Design review of an antibody Fv against a putative Pyrobaculum iron-sulfur protein

The Fv covered a patch of strands and loops on a putative iron-sulfur protein from Pyrobaculum. This surface presented a tryptophan, several lysine and arginine side chains, small hydrophobic residues and stretches of backbone open to hydrogen bonding. All structures and binding outcomes described here were predicted by computation, and none was measured.

Target sequence, possibly one domain of the protein: MYRVEVLWHRCRGCPHCEEATPLFKVVETSQGPKAVVRGAKAAVVGSEELYEVLKAQNRCPSGGIVIKPLRPWIIEP

Starting Fv: VH: QVQLQESGPGLVAPSQSLSITCTVSGFSLTSYDVNWVRQPPGKGLEWLGMIDKGGFTIYNSALKSRLSISKDNSKSQVFLKMNSLHTDDTARYYCARDYENAMDYWGQGTTVTVSS VL: DIVLTQSPASLSASVGETVTITCRASGNAYNNLAWYQQKQGKSPQLLVYYASNLLDGVPSRFSGSGSGTQYSLKINSLQPDDFGSYYCQHSGLPYTFGGGTKLEIK

Predicted starting complex, target first:
């Protein structure tokens, strides 16, 4: 399991993440467009979704998508 | 040790503006987002908006024309302003710390009554 | 905006019973769903986030489940301290709340 977060202070609202995968969308905020992952600022994804998240992260020019293992020491088959 | 405390006006006349201050301790406003929620007497919860750790805001779609959320990180304070008050805005107003897209610590809330 | 339909609106049960409260979303919530307990006169308290993750310190007799548009909170072996109101929250932006379920203990 992985925690994915969009850091809005880094995010420039570019369309690249939503073009890479439907897991990401760009929404309007009071201070311009920002990305969300599964409709939120953070989401938990499994191994089956990690490739899609990495595609979006790699296309983000500002480093606004952060991925961290969530309890990687307890991995179940 | 995480605490949030709301301070508001109590009674406000219709058409006036509401200002509520949320004072936080035990965490930094640069590390956590903060939400505002209200609850009319005897009714359910209504989310009003959020201020992100970086200062970005998002509001309840139905109320956004009347709401403004701001903060002062150095004073550990978050501010809610609501304009053009109606009697329907009578409620208990809470601030709450965001945790994993939910709200893990809440203030005790402050009651605001909108009445002439 | 996701509308949450919470049922039942009220529920009476005895100590030791198992109860289930449901929350239906108007669209896929992607497990962005939280559950709160609110006791009379107090602030809400978080029980569950991400549909099934129990907040540390919440008794293990509480459990959340569901996916897509259908979510549930289950309380096993109901205790006297469990009475109060329960709310679901869509935790995708913008946040929304369900209408609440009042749980009364006989």
């Amino acid at each position: 399991m992985y925690r994915v977060e969009v850091l809005w202070h880094r995010c420039r609202g570019c369309p690249h993440c939503e073009e890479a995968t439907p897991l990401f969308k760009v929404v309007e905020t009071s201070q311009g467009p920002k990305a969300v992952v599964r409709g939120a600022k953070a989401a938990v994804v499994g191994s089956e979704e990690l490739y899609e998240v990495l595609k979006a992260q790699n296309r983000c020019p500002s480093g606004g998508i952060v991925i961290k293992p969530l309890r990687p020491w307890i991995i179940e088959p | 040790q995480v605490q949030l405390q709301e301070s508001g006006p109590g009674l406000v006349a219709p058409s006036q503006s509401l200002s509520i201050t949320c004072t936080v301790s035990g965490f930094s406003l640069t590390s956590y987002d903060v939400n505002w929620v209200r609850q009319p007497p005897g009714k359910g919860l209504e989310w009003l908006g959020m201020i992100d750790k970086g200062g970005f805001t998002i509001y309840n779609s139905a109320l956004k024309s009347r709401l403004s959320i701001s903060k002062d990180n150095s004073k550990s304070q978050v501010f809610l302003k609501m304009n053009s008050l109606h009697t329907d805005d009578t409620a208990r107003y809470y601030c709450a710390r965001d945790y994993e897209n939910a709200m893990d610590y809440w203030g005790q809330g402050t009651t605001v009554t909108v009445s002439s | 905006d996701i509308v949450l339909t919470q049922s039942p609106a009220s529920l009476s049960a005895s100590v030791g019973e198992t109860v289930t409260i449901t929350c239906r979303a108007s669209g896929n919530a992607y497990n962005n769903l939280a559950w709160y307990q609110q006791k009379q006169g107090k602030s809400p308290q978080l029980l569950v986030y991400y549909a099934s993750n129990l907040l540390d310190g919440v008794p293990s007799r509480f459990s959340g489940s569901g996916s897509g548009t259908q979510y549930s909170l289950k309380i096993n072996s109901l205790q006297p301290d469990d009475f109060g109101s329960y709310y679901c929250q869509h935790s995708g932006l913008p946040y929304t709340f369900g209408g609440g379920t009042k749980l009364e203990i006989k």

Binder residues are marked HC (heavy chain) or LC (light chain), and unmarked residues belong to the target. Numbering is sequential along each chain.

Round 1 introduced HC Asp52→Asn, which greatly underperformed the starting design in silico. The aspartate, in CDR-H2, had formed a salt bridge with target Lys41, as had HC Asp33 in CDR-H1. The variant could not be placed reliably on the target. Asparagine is similar in size but neutral, so charge was probably part of what this site required.

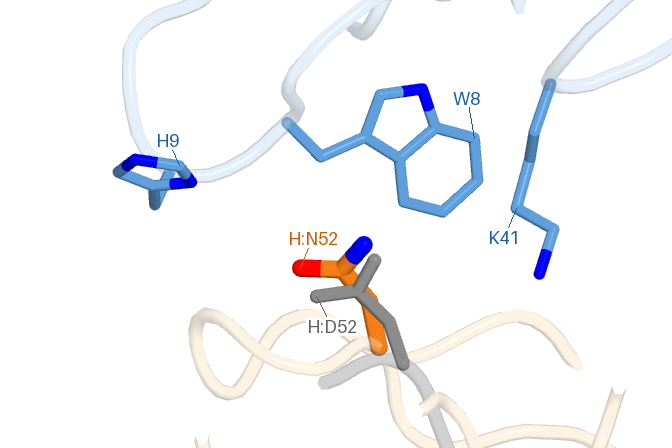
HC Asp52→Asn is shown near target Trp8, His9 and Lys41, with the old side chain gray, the new one orange and the target residues blue. The close-ups each come from a single predicted structure, whose polar contacts are dashed; only those that persist from model to model count as bonds in the text.

In round 2, LC Leu93→Phe performed about level with the starting design and was not kept. The CDR-L3 leucine had rested against Trp8 and Lys41 and formed a backbone hydrogen bond with Gly39. Phenylalanine preserved all of this and also reached Val36 and Ala40, while HC Ile58 came against Trp8. The wider contact brought no evident gain in predicted binding.

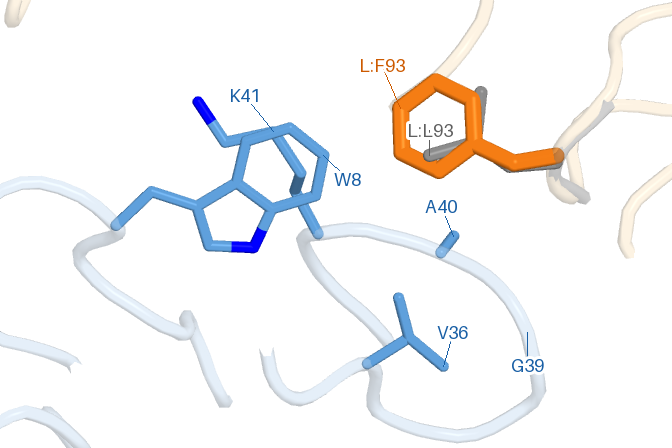
LC Leu93→Phe is shown with target Trp8, Val36, Gly39, Ala40 and Lys41.

HC Asp52→Pro, in round 3, underperformed by a wide margin in silico. No dependable model of the complex emerged. Proline could not replace the salt bridge to Lys41, and its constrained backbone may also have disturbed the loop.

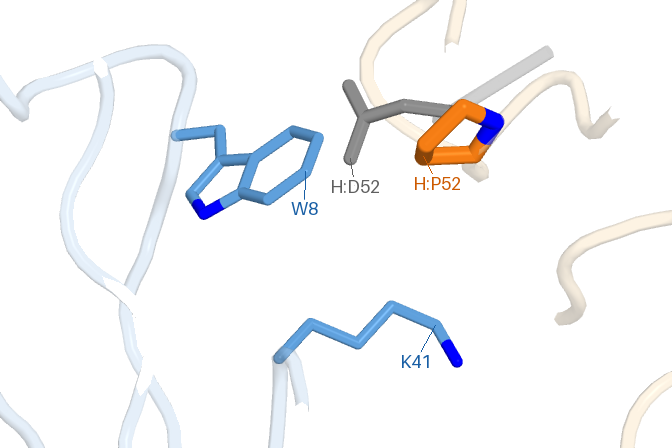
HC Asp52→Pro is shown beside target Trp8 and Lys41.

Round 4 tested LC Tyr50→Gly, and the variant fell far below the starting design in silico. This CDR-L2 tyrosine had hydrogen bonded to the backbone of Ala42 and lain against Val44. Glycine has no side chain for either role, a plausible reason for the loss, although the variant's placement was too uncertain to inspect.

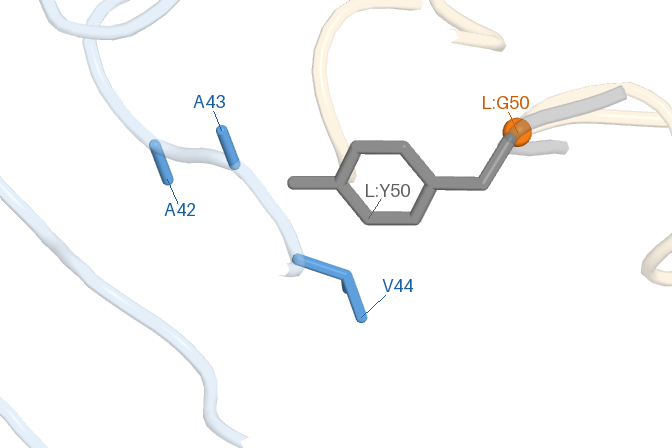
LC Tyr50→Gly is shown with target Ala42, Ala43 and Val44.

Round 5 combined HC Phe56→Pro/LC Leu93→Tyr, which greatly outperformed the starting design in silico and became the working design. In CDR-H2, phenylalanine had touched Trp8, His9, Gln31 and Lys34, whereas the compact proline touched only Trp8 and Gln31. The new LC tyrosine kept the leucine's contacts and added Val36 and Ala40. The Fv shifted on the target, bringing HC Met50 against Trp8 and HC Asn101 against Ala42, while LC Asn32 lost its hydrogen bond to the Arg38 backbone. A smaller, stiffer residue may have let CDR-H2 settle better, but this round alone could not divide the credit between the substitutions.

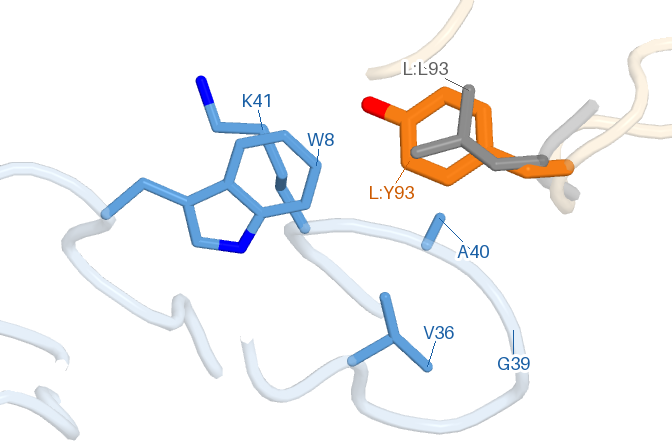
LC Leu93→Tyr is shown among target Trp8, Val36, Gly39, Ala40 and Lys41.

With HC Glu100→Gly, the round 6 variant heavily underperformed the working design in silico. The CDR-H3 glutamate had lain against Arg3 and formed a salt bridge with it, whereas glycine made no lasting contact. The Fv moved, HC Tyr99 and LC Tyr49 met Trp73, LC Asn32 regained its bond to Arg38, and LC Tyr93 left Val36. The new contacts apparently could not make up for the missing charge pair, and glycine may also have loosened the loop.

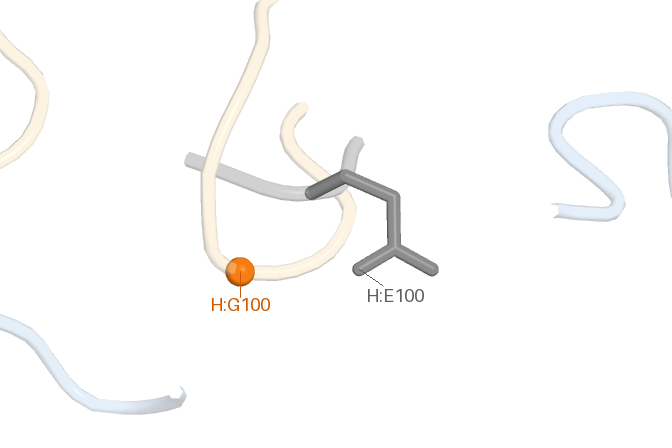
HC Glu100→Gly is shown with the earlier binder laid onto the new pose and no target residue near enough to draw.

Round 7 paired HC Asn101→Phe/LC Tyr93→Ser and underperformed severely in silico. The CDR-H3 asparagine had touched Ala42 and hydrogen bonded to its backbone, while the tyrosine had covered Trp8, Val36, Ala40 and Lys41. The variant had no trustworthy binding mode. Trading a polar amide for a bulky ring could have hurt, as could shrinking the tyrosine, and the two effects were not separable.

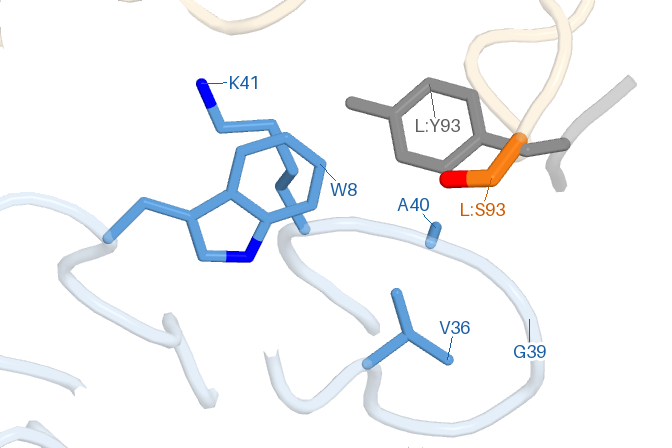
LC Tyr93→Ser is shown with target Trp8, Val36, Gly39, Ala40 and Lys41.

HC Asp52→Asn returned in round 8, this time on the working design, which it underperformed in silico. Asparagine stayed against Trp8 but lost the salt bridge to Lys41, and LC Tyr93 lost contact with Val36. HC Asp98 now paired with Lys41, and the like-charged HC Lys53 no longer sat close to it. These adjustments may explain why the penalty was milder than in round 1.

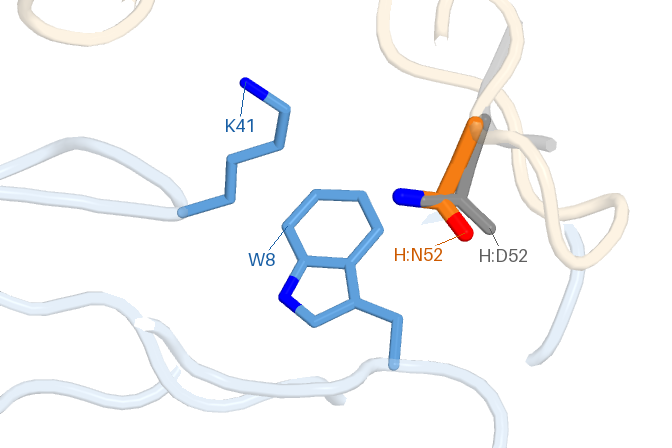
HC Asp52→Asn is shown next to target Trp8 and Lys41.

Round 9 brought LC Tyr30→Asp, which outperformed the working design in silico and was carried forward. Both side chains at this CDR-L1 position lay against Arg38. A carboxylate plausibly suited the positive arginine better, although no salt bridge was seen. Elsewhere, LC Asn32 recovered its hydrogen bond to the Arg38 backbone and HC Ile58 reached Thr29. Packing was lost between HC Met50 and Trp8, HC Asn101 and Ala42, and LC Tyr93 and Val36, suggesting that those contacts were dispensable.

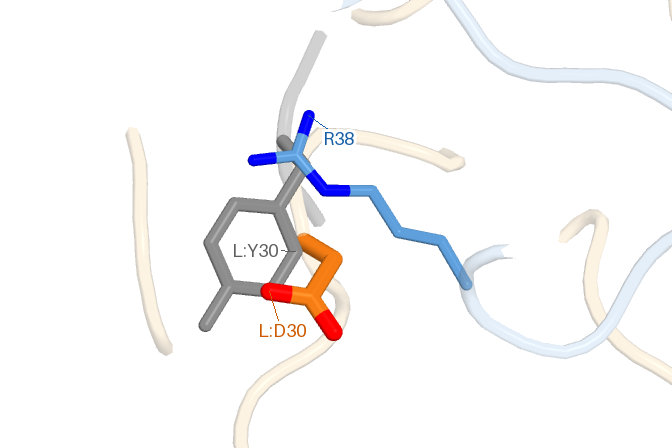
LC Tyr30→Asp is shown beside target Arg38.

In round 10, HC Ile58→Arg underperformed sharply in silico. The CDR-H2 isoleucine had nestled against Trp8 and Thr29, and with arginine the complex could not be modelled with confidence. A long, charged side chain probably fitted poorly in that space, and it added positive charge opposite an already basic surface.

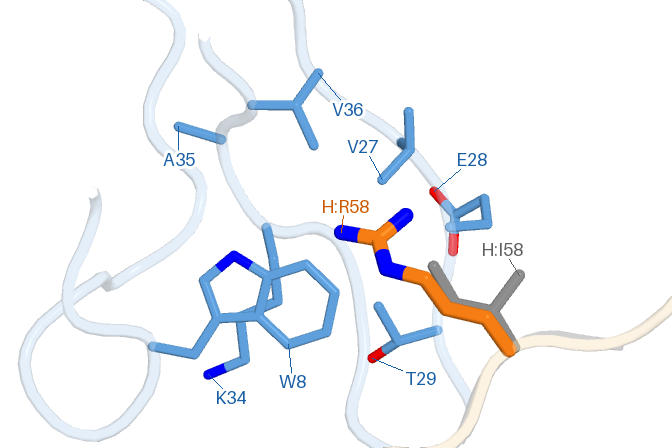
HC Ile58→Arg is shown laid onto the earlier design's pose, near target residues including Trp8, Thr29 and Lys34.

Round 11 applied the reversions HC Pro56→Phe/LC Tyr93→Leu, which together greatly underperformed the working design in silico. Phenylalanine regained His9 and Lys34 but gave up the proline's contact with Thr29, and leucine gave up Ala40. HC Lys53 formed a salt bridge with Glu5 and HC Thr57 gained hydrogen bonds to Gln31, while LC Asp30 came away from Arg38 and LC Tyr50 from Val44. The extra polar contacts around CDR-H2 thus seemed to come at the light chain's expense. The result agreed with round 5, again without isolating either substitution.

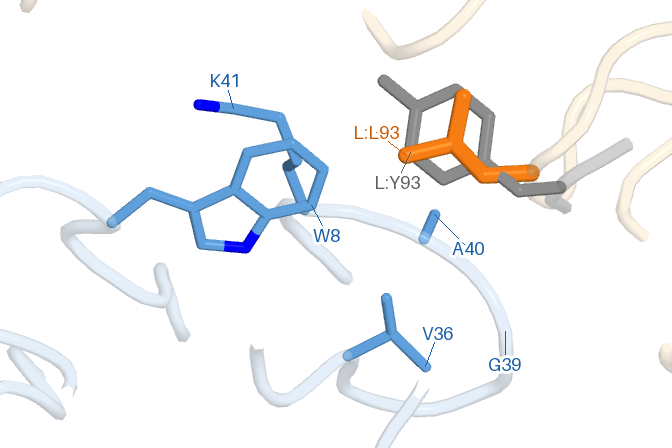
LC Tyr93→Leu is shown among target Trp8, Val36, Gly39, Ala40 and Lys41.

HC Pro56→Tyr, the round 12 substitution, underperformed by a large margin in silico. Like phenylalanine, tyrosine kept Trp8 and Gln31 and reached His9 and Lys34, but lost Thr29. HC Ile58 parted from both Trp8 and Thr29. New packing by HC Met50 and LC Tyr93 did not compensate, nor did the salt bridge from HC Lys53 to Glu5. The ring may have kept the neighboring part of CDR-H2 from seating closely.

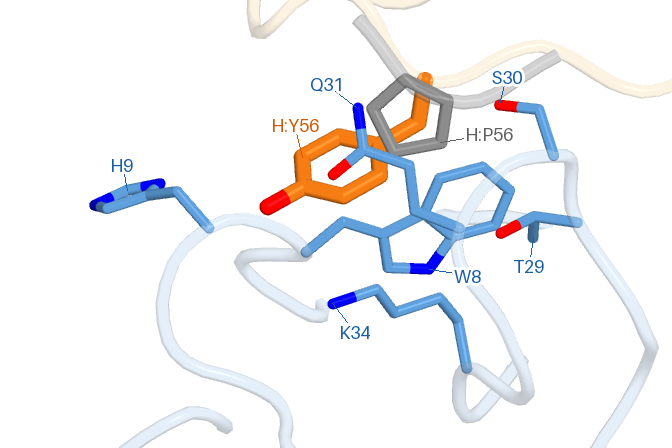
HC Pro56→Tyr is shown with target Trp8, His9, Thr29, Ser30, Gln31 and Lys34.

Round 13 made HC Pro56→Phe alone, and it too greatly underperformed in silico. The ring again exchanged Thr29 for His9 and Lys34, HC Ile58 lost Trp8 and Thr29, and HC Lys53 paired with Glu5. Because LC Tyr93 stayed in place, this round showed that the proline mattered in its own right. Both aromatic replacements pointed to the same inference, that a compact fit near Thr29 was worth more than a longer reach.

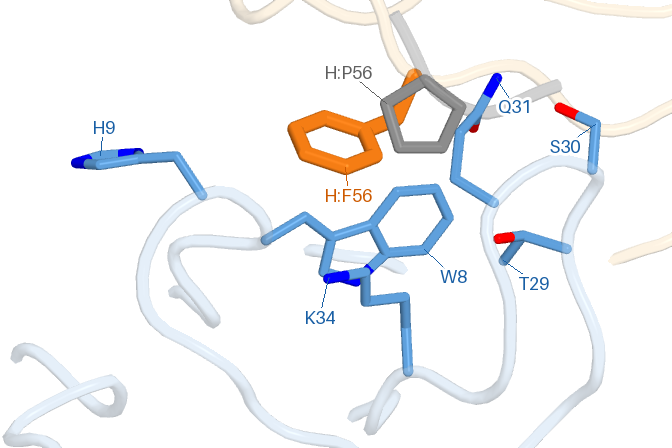
HC Pro56→Phe is shown with target Trp8, His9, Thr29, Ser30, Gln31 and Lys34.

In round 14, HC Asp52→Arg/LC Tyr50→Ile fell well short of the working design, underperforming heavily in silico. The aspartate had touched Trp8 and paired with Lys41, and the tyrosine had lain against Val44. No reliable arrangement was found for the variant. Arginine would be expected to repel Lys41, which fitted the earlier losses at this position, but the isoleucine's share remained unknown.

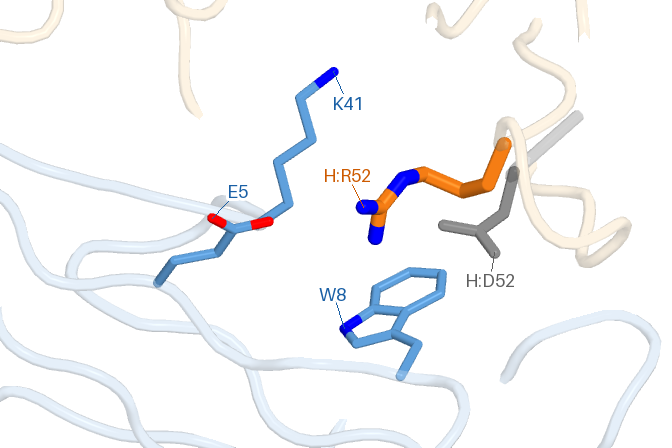
HC Asp52→Arg is shown near target Glu5, Trp8 and Lys41.

Round 15 tested LC Asn32→Gln, which outperformed the working design in silico and replaced it. The CDR-L1 asparagine had hydrogen bonded to the Arg38 backbone. Glutamine kept that bond, added another to the Ala42 backbone and rested against Arg38. Its extra methylene probably let the amide bridge both backbone sites, with no change in contacts elsewhere.

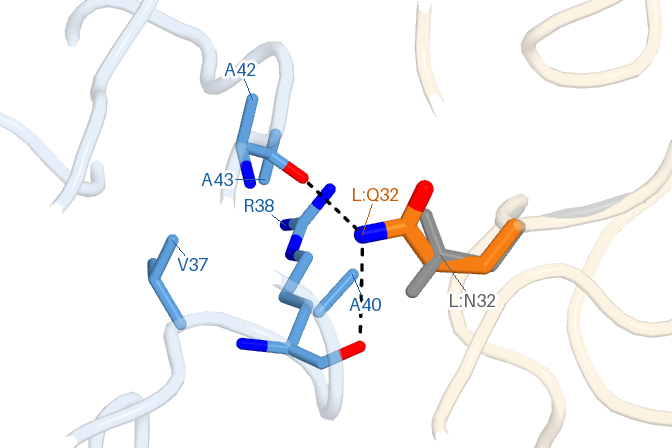
LC Asn32→Gln is shown with target Val37, Arg38, Ala40, Ala42 and Ala43.

HC Asp52→Glu, in round 16, greatly underperformed the working design in silico. Glutamate retained both the Trp8 contact and the salt bridge, and it added packing against Lys41, while LC Tyr93 regained Val36. The contacts did not explain the loss. One possibility was that the longer side chain fitted between Trp8 and Lys41 only with strain.

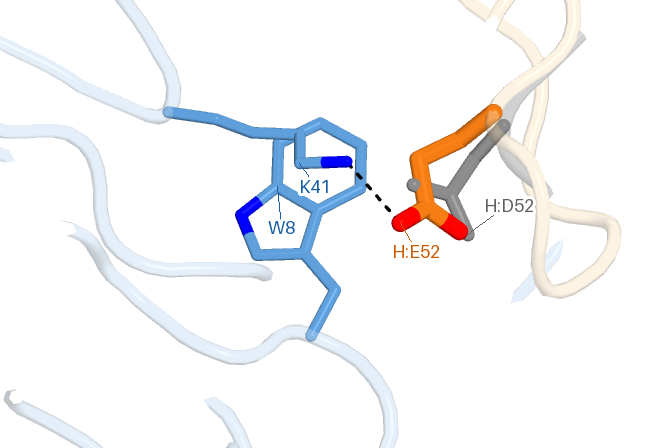
HC Asp52→Glu is shown beside target Trp8 and Lys41.

The best design overall came from round 15 and carried HC Phe56→Pro/LC Tyr30→Asp/LC Asn32→Gln/LC Leu93→Tyr. It greatly outperformed the starting Fv in silico, and its interface was predicted with confidence.

Final Fv: VH: QVQLQESGPGLVAPSQSLSITCTVSGFSLTSYDVNWVRQPPGKGLEWLGMIDKGGPTIYNSALKSRLSISKDNSKSQVFLKMNSLHTDDTARYYCARDYENAMDYWGQGTTVTVSS VL: DIVLTQSPASLSASVGETVTITCRASGNADNQLAWYQQKQGKSPQLLVYYASNLLDGVPSRFSGSGSGTQYSLKINSLQPDDFGSYYCQHSGYPYTFGGGTKLEIK

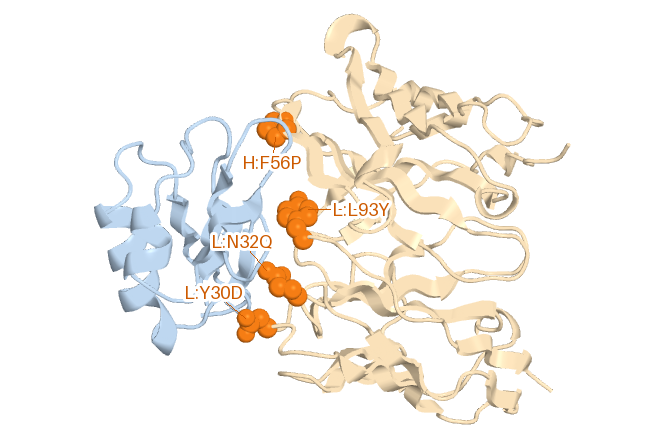
The whole final complex is shown with the target pale blue, the binder pale orange and the side chains that differ from the start as orange spheres.

The predictions favored a binder that met this target's basic residues with acidic ones. Lys41 paired with HC Asp33 and HC Asp52, and the latter seemed to need both its charge and its short length, since no replacement matched it. Arg3 paired with HC Glu100, and aspartate was preferred to tyrosine at LC 30, beside Arg38. Around Trp8 and Thr29, the models favored the compact, nonpolar HC Pro56 and HC Ile58. LC Tyr93 covered Trp8, Ala40 and Lys41 and bonded to the Gly39 backbone, though its advantage over leucine was never isolated.

The exposed target backbone was best served by polar groups with the reach to meet it, most clearly LC Gln32 spanning Arg38 and Ala42. HC Asn101 also bonded to Ala42 and HC Thr57 to Ser30, although neither these nor HC Asp33 was varied alone. LC Tyr50 supplied a broad ring over Ala43 and Val44. The predictions argued against aromatic rings at HC 56, arginine at HC 58, glycine at HC 100 or LC 50, and even conservative substitutions of HC Asp52.